The binder covers a mixed surface on a DUF4367 domain-containing protein from Gammaproteobacteria: strands bearing methionine and aromatic side chains, bordered by loops rich in acidic residues.

Target sequence: MDRNGIKSQYEISKPGYGDGYNVSLKLADDSLLVGFISNKEDAAIRIEQIREFGNAESNYHIYEMEEEESFYFMLSMNGSMSRDNILASSDMFDSRSELESIIKNVVRESQTTRIIDSTEI

Starting design, an 82-residue minibinder: RRYRDLVQRIRASVKPEEKEALLAALDYAYLMLKREGDDAKDEAQEAMGKLRDSNPELRPISNPTPEELESGRKIVRAALAQ

Modelled complex:
């Protein structure tokens, strides 16, 4: 079965209030990689960085919120979690194993070339 | 409703001049409310936008760090406990 139709895409959208943009990677299973970016030029640069570093699982770092049994990951350029090196973060999930599975999907789907800018109507 | 007034409760728990702490709390609250599927997440996102618009010296729009998320968690949990 041919599934070469576009299933994943980066999306640039307006937040509910204020300046800046939401940038996300939309996946077929509704998993999202969310970032808040101040302008569209930086959004495009961030997408390229996510493609460059997002194809290696070793760049994804899992965290657990203290005392909450909730998990998230962050994609980093070099393992440092300083603001300058963090490229993207996940939503929160109840299961570490679910998050590990999502990372494998994001590694694959981050390579999509499809970008939808819903702010240019 | 359990989370209806969360943004207001966060503001009551954080001194008005502590804008970075307020932002950290709102960052965490947004993610928590989004995970719960709660409509209050829109209020938290709006509060973050208004805070940044009124305070251009705050850190730029970006992903919070793990330390910022943990700091925000502590503030939100304290606000929920009141």
């Amino acid at each position: 079965m041919d599934r070469n139709g576009i299933k994943s895409q980066y999306e640039i959208s307006k937040p509910g209030y204020g300046d800046g943009y939401n940038v996300s990677l939309k996946l077929a299973d509704d998993s999202l990689l969310v970032g808040f970016i101040s302008n569209k030029e930086d959004a495009a640069i961030r997408i390229e960085q996510i493609r460059e570093f997002g194809n290696a699982e070793s760049n994804y770092h899992i965290y657990e919120m203290e005392e909450e049994e909730s998990f998230y990951f962050m994609l980093s350029m070099n393992g440092s979690m300083s603001r300058d090196n963090i490229l993207a973060s996940s939503d929160m999930f109840d299961s570490r194993s679910e998050l590990e599975s999502i990372i494998k999907n994001v590694v694959r789907e981050s390579q999509t070339t499809r970008i939808i800018d819903s702010t240019e109507i | 409703r359990r989370y209806r007034d969360l943004v207001q409760r966060i503001r009551a728990s954080v001194k008005p001049e502590e804008k970075e702490a307020l932002l950290a709390a709102l960052d965490y609250a947004y993610l928590m409310l989004k995970r719960e599927g709660d409509d209050a997440k829109d209020e938290a996102q709006e509060a973050m936008g208004k805070l940044r618009d009124s305070n251009p010296e705050l850190r730029p729009i970006s992903n919070p760090t793990p330390e910022e998320l943990e700091s925000g968690r502590k503030i939100v949990r304290a606000a929920l406990a009141q």

All structures and binding changes here are computed predictions, not laboratory observations. Each round mutates the parent sequence, meaning the best binder so far, and is judged against it.

Q: In round 1, binder G49 in helix 3 only grazes target Y17. Does G49D disrupt association?

A: No, predicted association improves, and G49D joins the parent sequence. The aspartate rests against target P15 and Y17 and hydrogen-bonds to the G16 backbone, probably anchoring a loop that glycine could hardly reach.

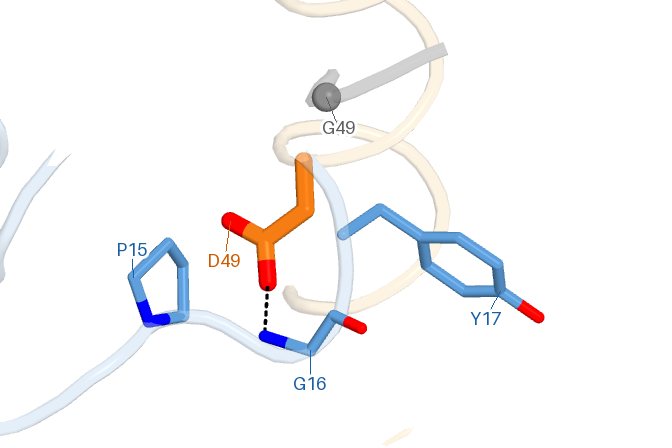
G49D is shown by target P15, G16 and Y17, with the old side chain gray, the new one orange and target residues blue. The close-ups each come from a single predicted structure, whose polar contacts are dashed; the discussion ignores those that don't recur across predictions.

Q: Binder D53 touches target G18, and binder L69 in helix 4 lies against target M65 and Y72. Does D53Y with L69I retain, exceed or fall short of the parent sequence's binding?

A: It is predicted to fall short. The tyrosine adds target Y17 and the isoleucine adds target M74, so these contacts do not explain the loss.

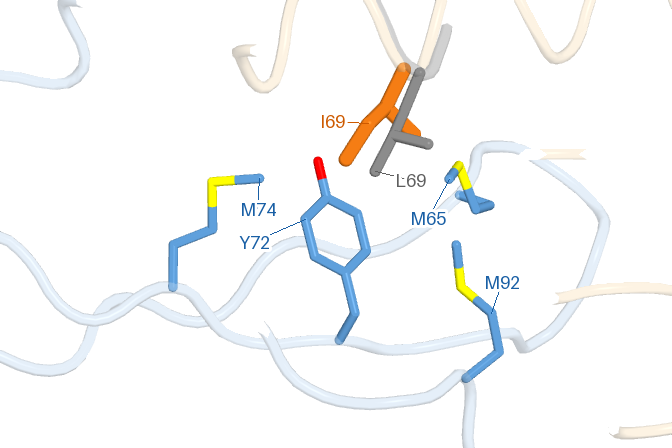
L69I is shown with target M65, Y72, M74 and M92.

Q: Binder D49 holds the target's P15–Y17 loop, and binder R77 pairs with target E68. What is the likely effect of D49P with R77K?

A: A large predicted loss. Lysine keeps the salt bridge, but proline touches only target G16 and loses the hydrogen bond. Proline also strains helices, making it the likelier cause, though neither mutation is tested alone.

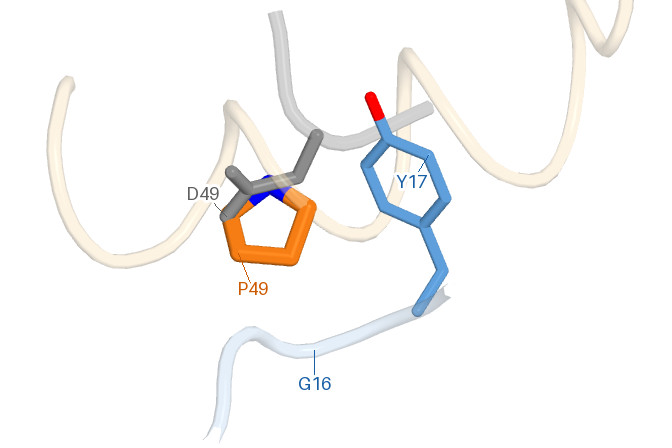
D49P is shown by target G16 and Y17, with the old binder laid onto the new pose.

Q: Binder L69 meets target M65 and Y72, while binder R73 contacts target M65 through E68, bonding to the E66 backbone and pairing with E67. What happens with L69E and R73Q?

A: Computed binding drops sharply, and no reliable placement emerges. Charging a hydrophobic contact and removing a positive charge beside an acidic loop could both contribute.

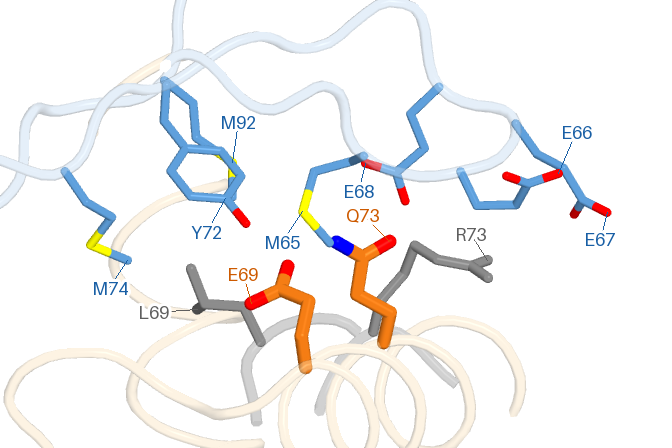
L69E and R73Q are laid onto the earlier pose near target M65, E66, E67 and Y72.

Q: Binder E70 lies against target M65 and E66 and hydrogen-bonds to the E66 backbone. Is E70W worth synthesizing for tighter binding?

A: No, it is expected to bind far worse, and its position on the target is uncertain. The bulky ring may be unable to reproduce glutamate's fit against the backbone.

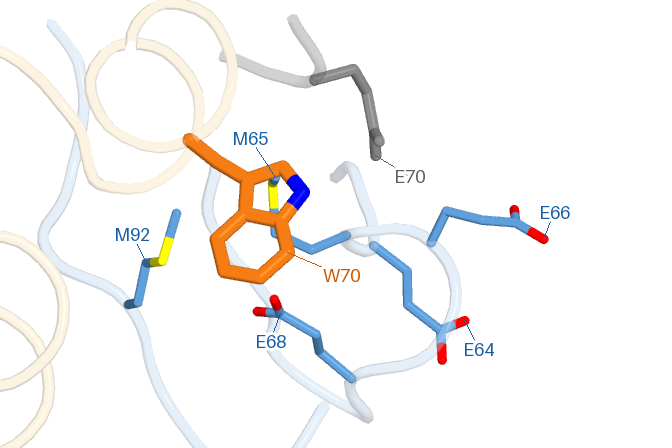
E70W is laid onto the earlier pose near target E64, M65 and E66.

Q: Binder Y28 in helix 2 sits against target M65 and M92 and hydrogen-bonds to target E68. Does Y28F disrupt association?

A: Yes, severely, in the prediction. Phenylalanine touches all three residues but cannot form the hydrogen bond, which suggests that the hydroxyl matters in this parent sequence.

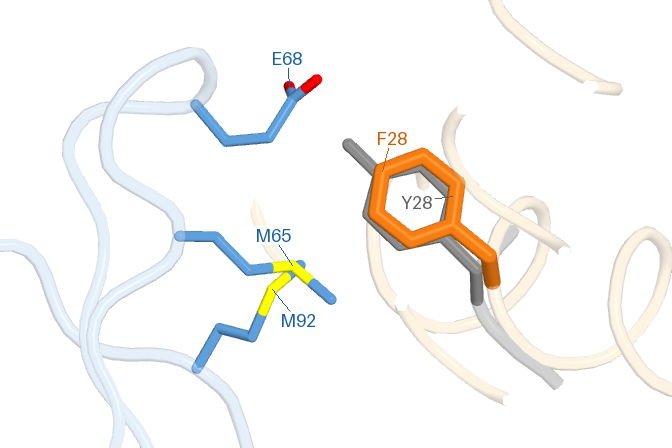
Y28F is shown with target M65, E68 and M92.

Q: Binder E70 contacts target M65 and the E66 backbone, and binder R77 pairs with target E68. Determine whether E70L with R77K retains, exceeds or falls short of the parent sequence's binding.

A: Modelled binding falls far short, with no dependable structure. Lysine kept the salt bridge in round 3, so suspicion rests on leucine, whose side chain cannot hydrogen-bond.

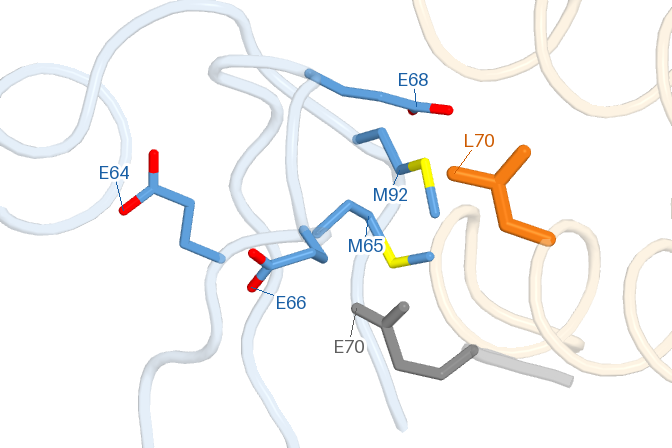
E70L is laid onto the earlier pose near target E64, M65 and E66.

Q: Binder loop residue R59 has no stable partner, while binder E70 bonds to the target's E66 backbone. What is the likely effect of R59Q with E70D?

A: A large loss is predicted, and the bound arrangement is unresolved. Aspartate keeps the charge but may be too short to reach the backbone, although R59Q could also contribute.

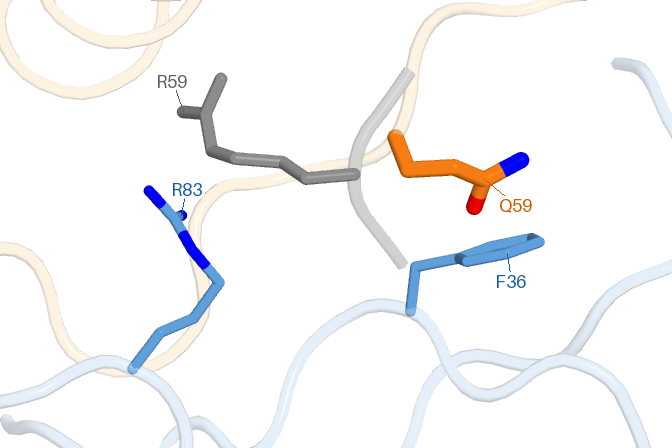
R59Q is laid onto the earlier pose near target F36 and R83.

Q: Binder R35 contacts target S70 and M92 and pairs with D94, while binder E46 has no lasting contact. What happens with R35K and E46L?

A: Predicted binding goes up, and both mutations enter the parent sequence. Lysine keeps arginine's partners, adding target F93 and a hydrogen bond to the E69 backbone. Leucine only brushes target G16 and Y17. Lysine may fit this acidic site better, but the mutations' effects are not separated.

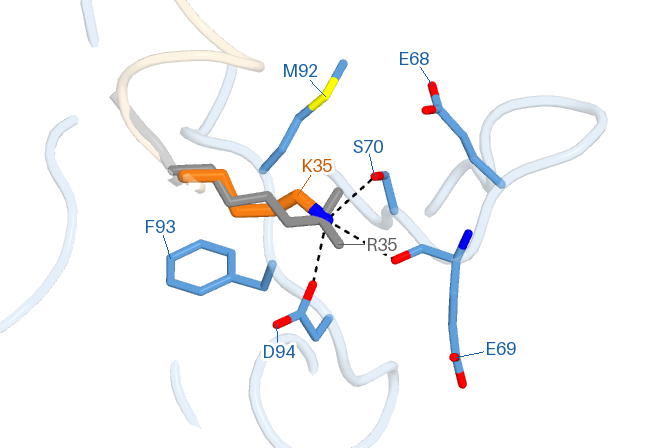
R35K is shown with target E69, S70, M92, F93 and D94.

Q: Binder D27 makes no consistent contact with the target. Is D27Y worth synthesizing for tighter binding?

A: Probably not, as computed binding looks unchanged, and it is not kept. Tyrosine hydrogen-bonds to target S89, perhaps gaining little over bonding with water.

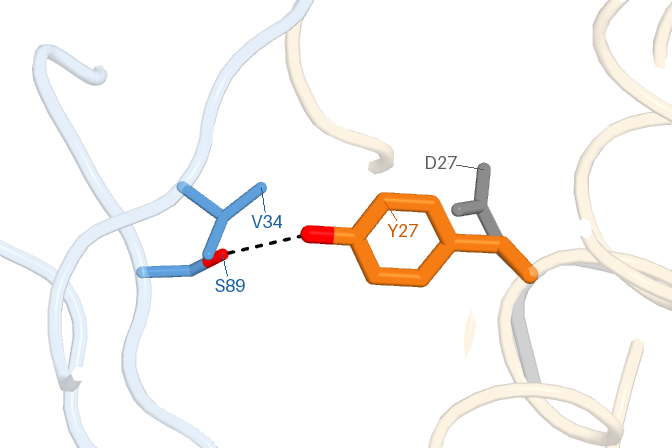
D27Y is shown with target V34 and S89.

Q: Binder loop residue N63 touches target I86 and hydrogen-bonds to S89 and the V34 backbone. Does N63L disrupt association?

A: Yes, predicted association is much weaker. Leucine touches target A88 and S89, and its backbone bonds to R83, but both original hydrogen bonds vanish. The site seems to need a polar side chain that can pair with the strand's backbone.

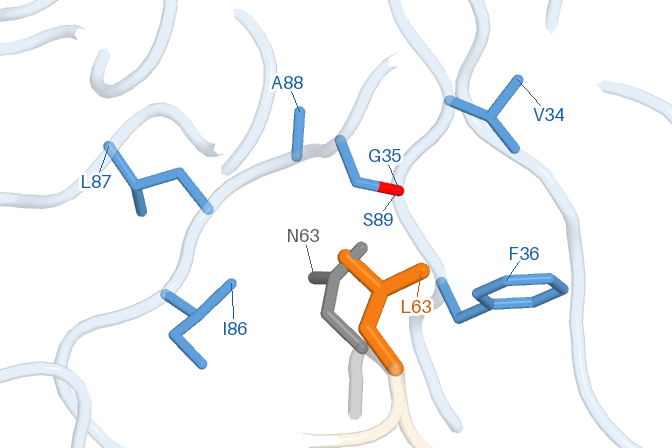
N63L is shown with target V34, I86, A88 and S89.

Q: Binder D53 touches target Y17 and G18, close to the like-charged D19. Does D53A retain, exceed or fall short of the parent sequence's binding?

A: It is predicted to retain it, and is not adopted. Alanine still touches target Y17. Relief from repulsion may offset the lost G18 contact.

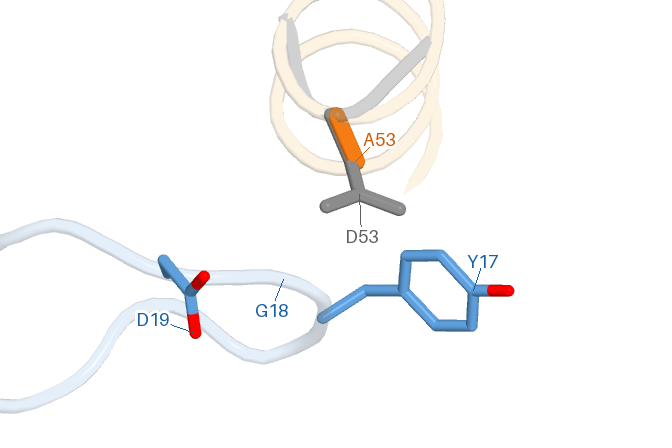
D53A is shown with target Y17, G18 and D19.

Q: Binder R52 leans on target F36, while binder R73 touches target M65, bonds to the E66 backbone and pairs with E66 and E67. What is the likely effect of R52K with R73F?

A: A steep predicted loss, with no trustworthy placement. As in round 4, removing arginine from the acidic loop is a plausible cause, but again it is not the only mutation.

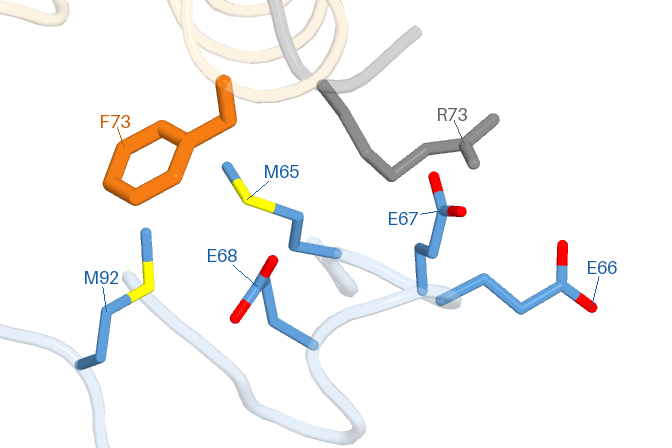
R73F is shown with target M65, E66, E67 and E68.

Q: Binder E20 grazes target R83, and binder L31 rests on target M92. What happens with E20S and L31F?

A: Modelled binding goes far down. Serine makes no stable contact, while phenylalanine reaches target L33, D91 and M92. The ring may crowd the site, but the contacts alone do not explain the drop.

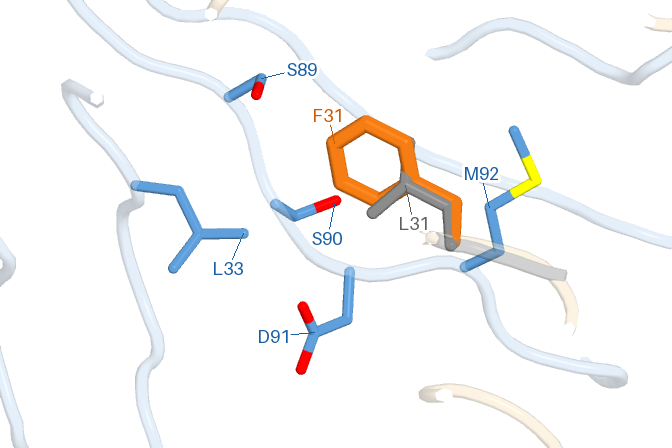
L31F is shown with target L33, D91 and M92.

Q: Binder L31 makes a hydrophobic contact with target M92. Is L31D worth synthesizing for tighter binding?

A: No, it is predicted to bind far worse. Aspartate loses that contact, the binder shifts, and binder K34 parts from target D91. A negative charge probably suits neither the methionine nor the neighbouring acid.

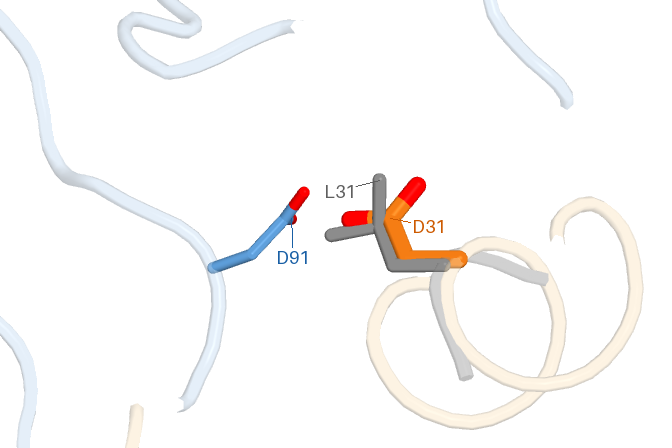
L31D is shown by target D91, with the old binder laid onto the new pose.

Q: Binder E70 touches target M65 and bonds to the E66 backbone, close to that residue's negative charge. Does E70F disrupt association?

A: Yes, greatly, by prediction, and no convincing complex forms. Losing glutamate's hydrogen bond and fit apparently outweighs any relief from repulsion.

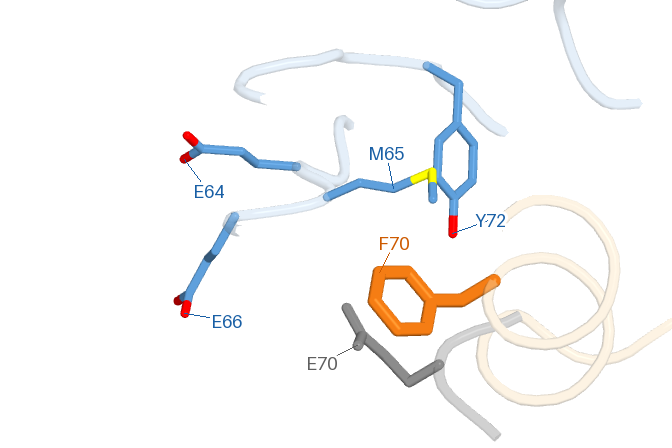
E70F is shown with target E64, M65, E66 and Y72.

Q: Binder D27 lacks a steady partner, while binder Y28 touches target M65 and M92 and bonds to target E68. Determine whether D27Y with Y28F retains, exceeds or falls short of the parent sequence's binding.

A: Computed binding is retained, and the pair is not kept. Phenylalanine preserves the packing without the hydrogen bond, and the new tyrosine bonds to target S89. That bond, or the mutations adopted in round 9, may cushion the loss seen in round 6.

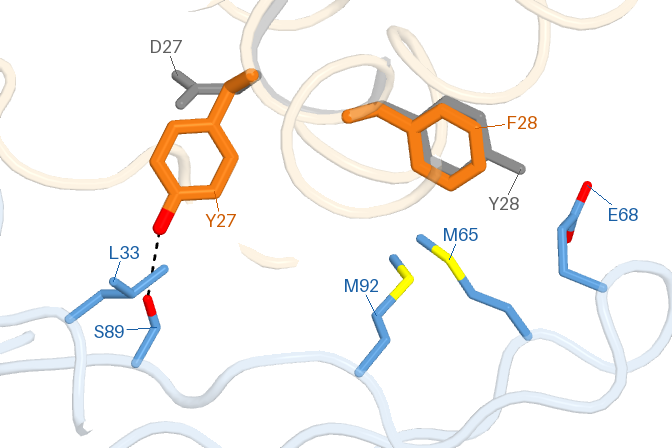
D27Y and Y28F are shown with target M65, E68, S89 and M92.

Q: Binder E20 only skims target R83. What is the likely effect of E20Q?

A: No real change is predicted, so the parent sequence stands. Glutamine skims the same arginine, suggesting that this charge contributes little.

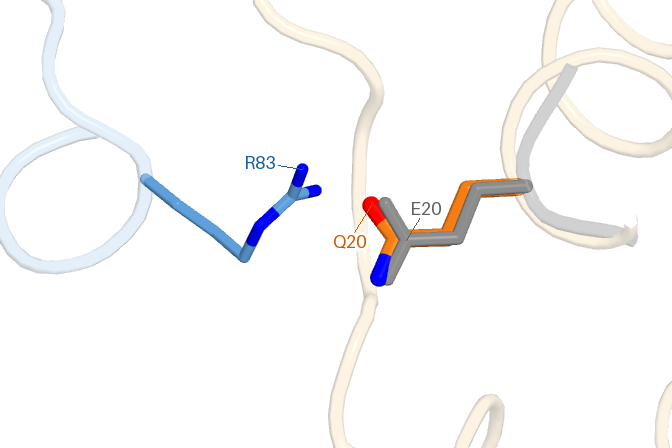
E20Q is shown with target R83.

Q: Binder loop residue I61 lies against target R83. What happens with I61Q?

A: Predicted binding stays put, as does the parent sequence. Glutamine keeps the contact and adds a hydrogen bond to that arginine, perhaps only repaying the cost of shedding water.

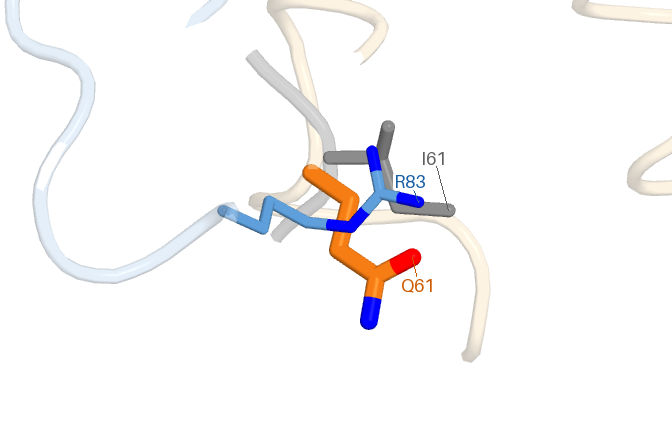
I61Q is shown with target R83.

The best design overall carries R35K, E46L and G49D. It is predicted to bind better than the starting design, with a confidently modelled interface.

Final sequence: RRYRDLVQRIRASVKPEEKEALLAALDYAYLMLKKEGDDAKDEAQLAMDKLRDSNPELRPISNPTPEELESGRKIVRAALAQ

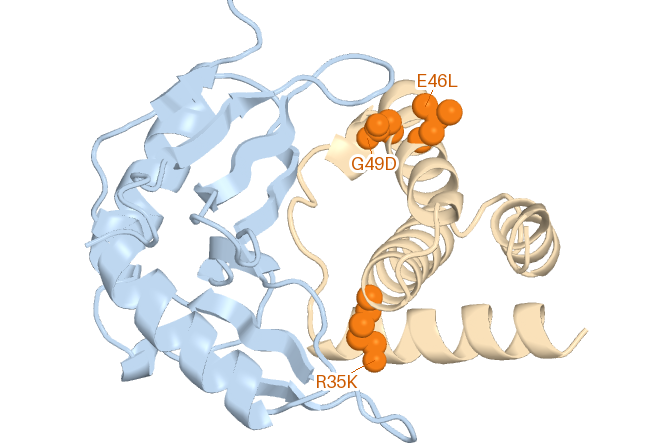
The final complex is shown with the target pale blue, the binder pale orange and the side chains changed by R35K, E46L and G49D as orange spheres.

The predictions favor a binder that covers the target's M65 and M92 with hydrophobic side chains and hydrogen-bonds to its exposed backbone. On the binder, that means leucines at 31 and 69 and an aromatic ring at 28, where tyrosine is the safer choice. Binder D49, N63 and E70 supply backbone hydrogen bonds, and every variant replacing E70 fares far worse. Facing the target's acidic loops, the favored design keeps positive side chains at 34, 35, 73 and 77, with K35 accompanied by L46.

Binder positions 20, 27, 53 and 61 each tolerate a substitution without predicted gain. The predictions argue against an acid at 31 and against hydrophobic replacements at 63 or 70. Less certainly, because the mutations come in pairs, they also disfavor proline at 49, phenylalanine at 31, a negative charge at 69 and loss of arginine at 73.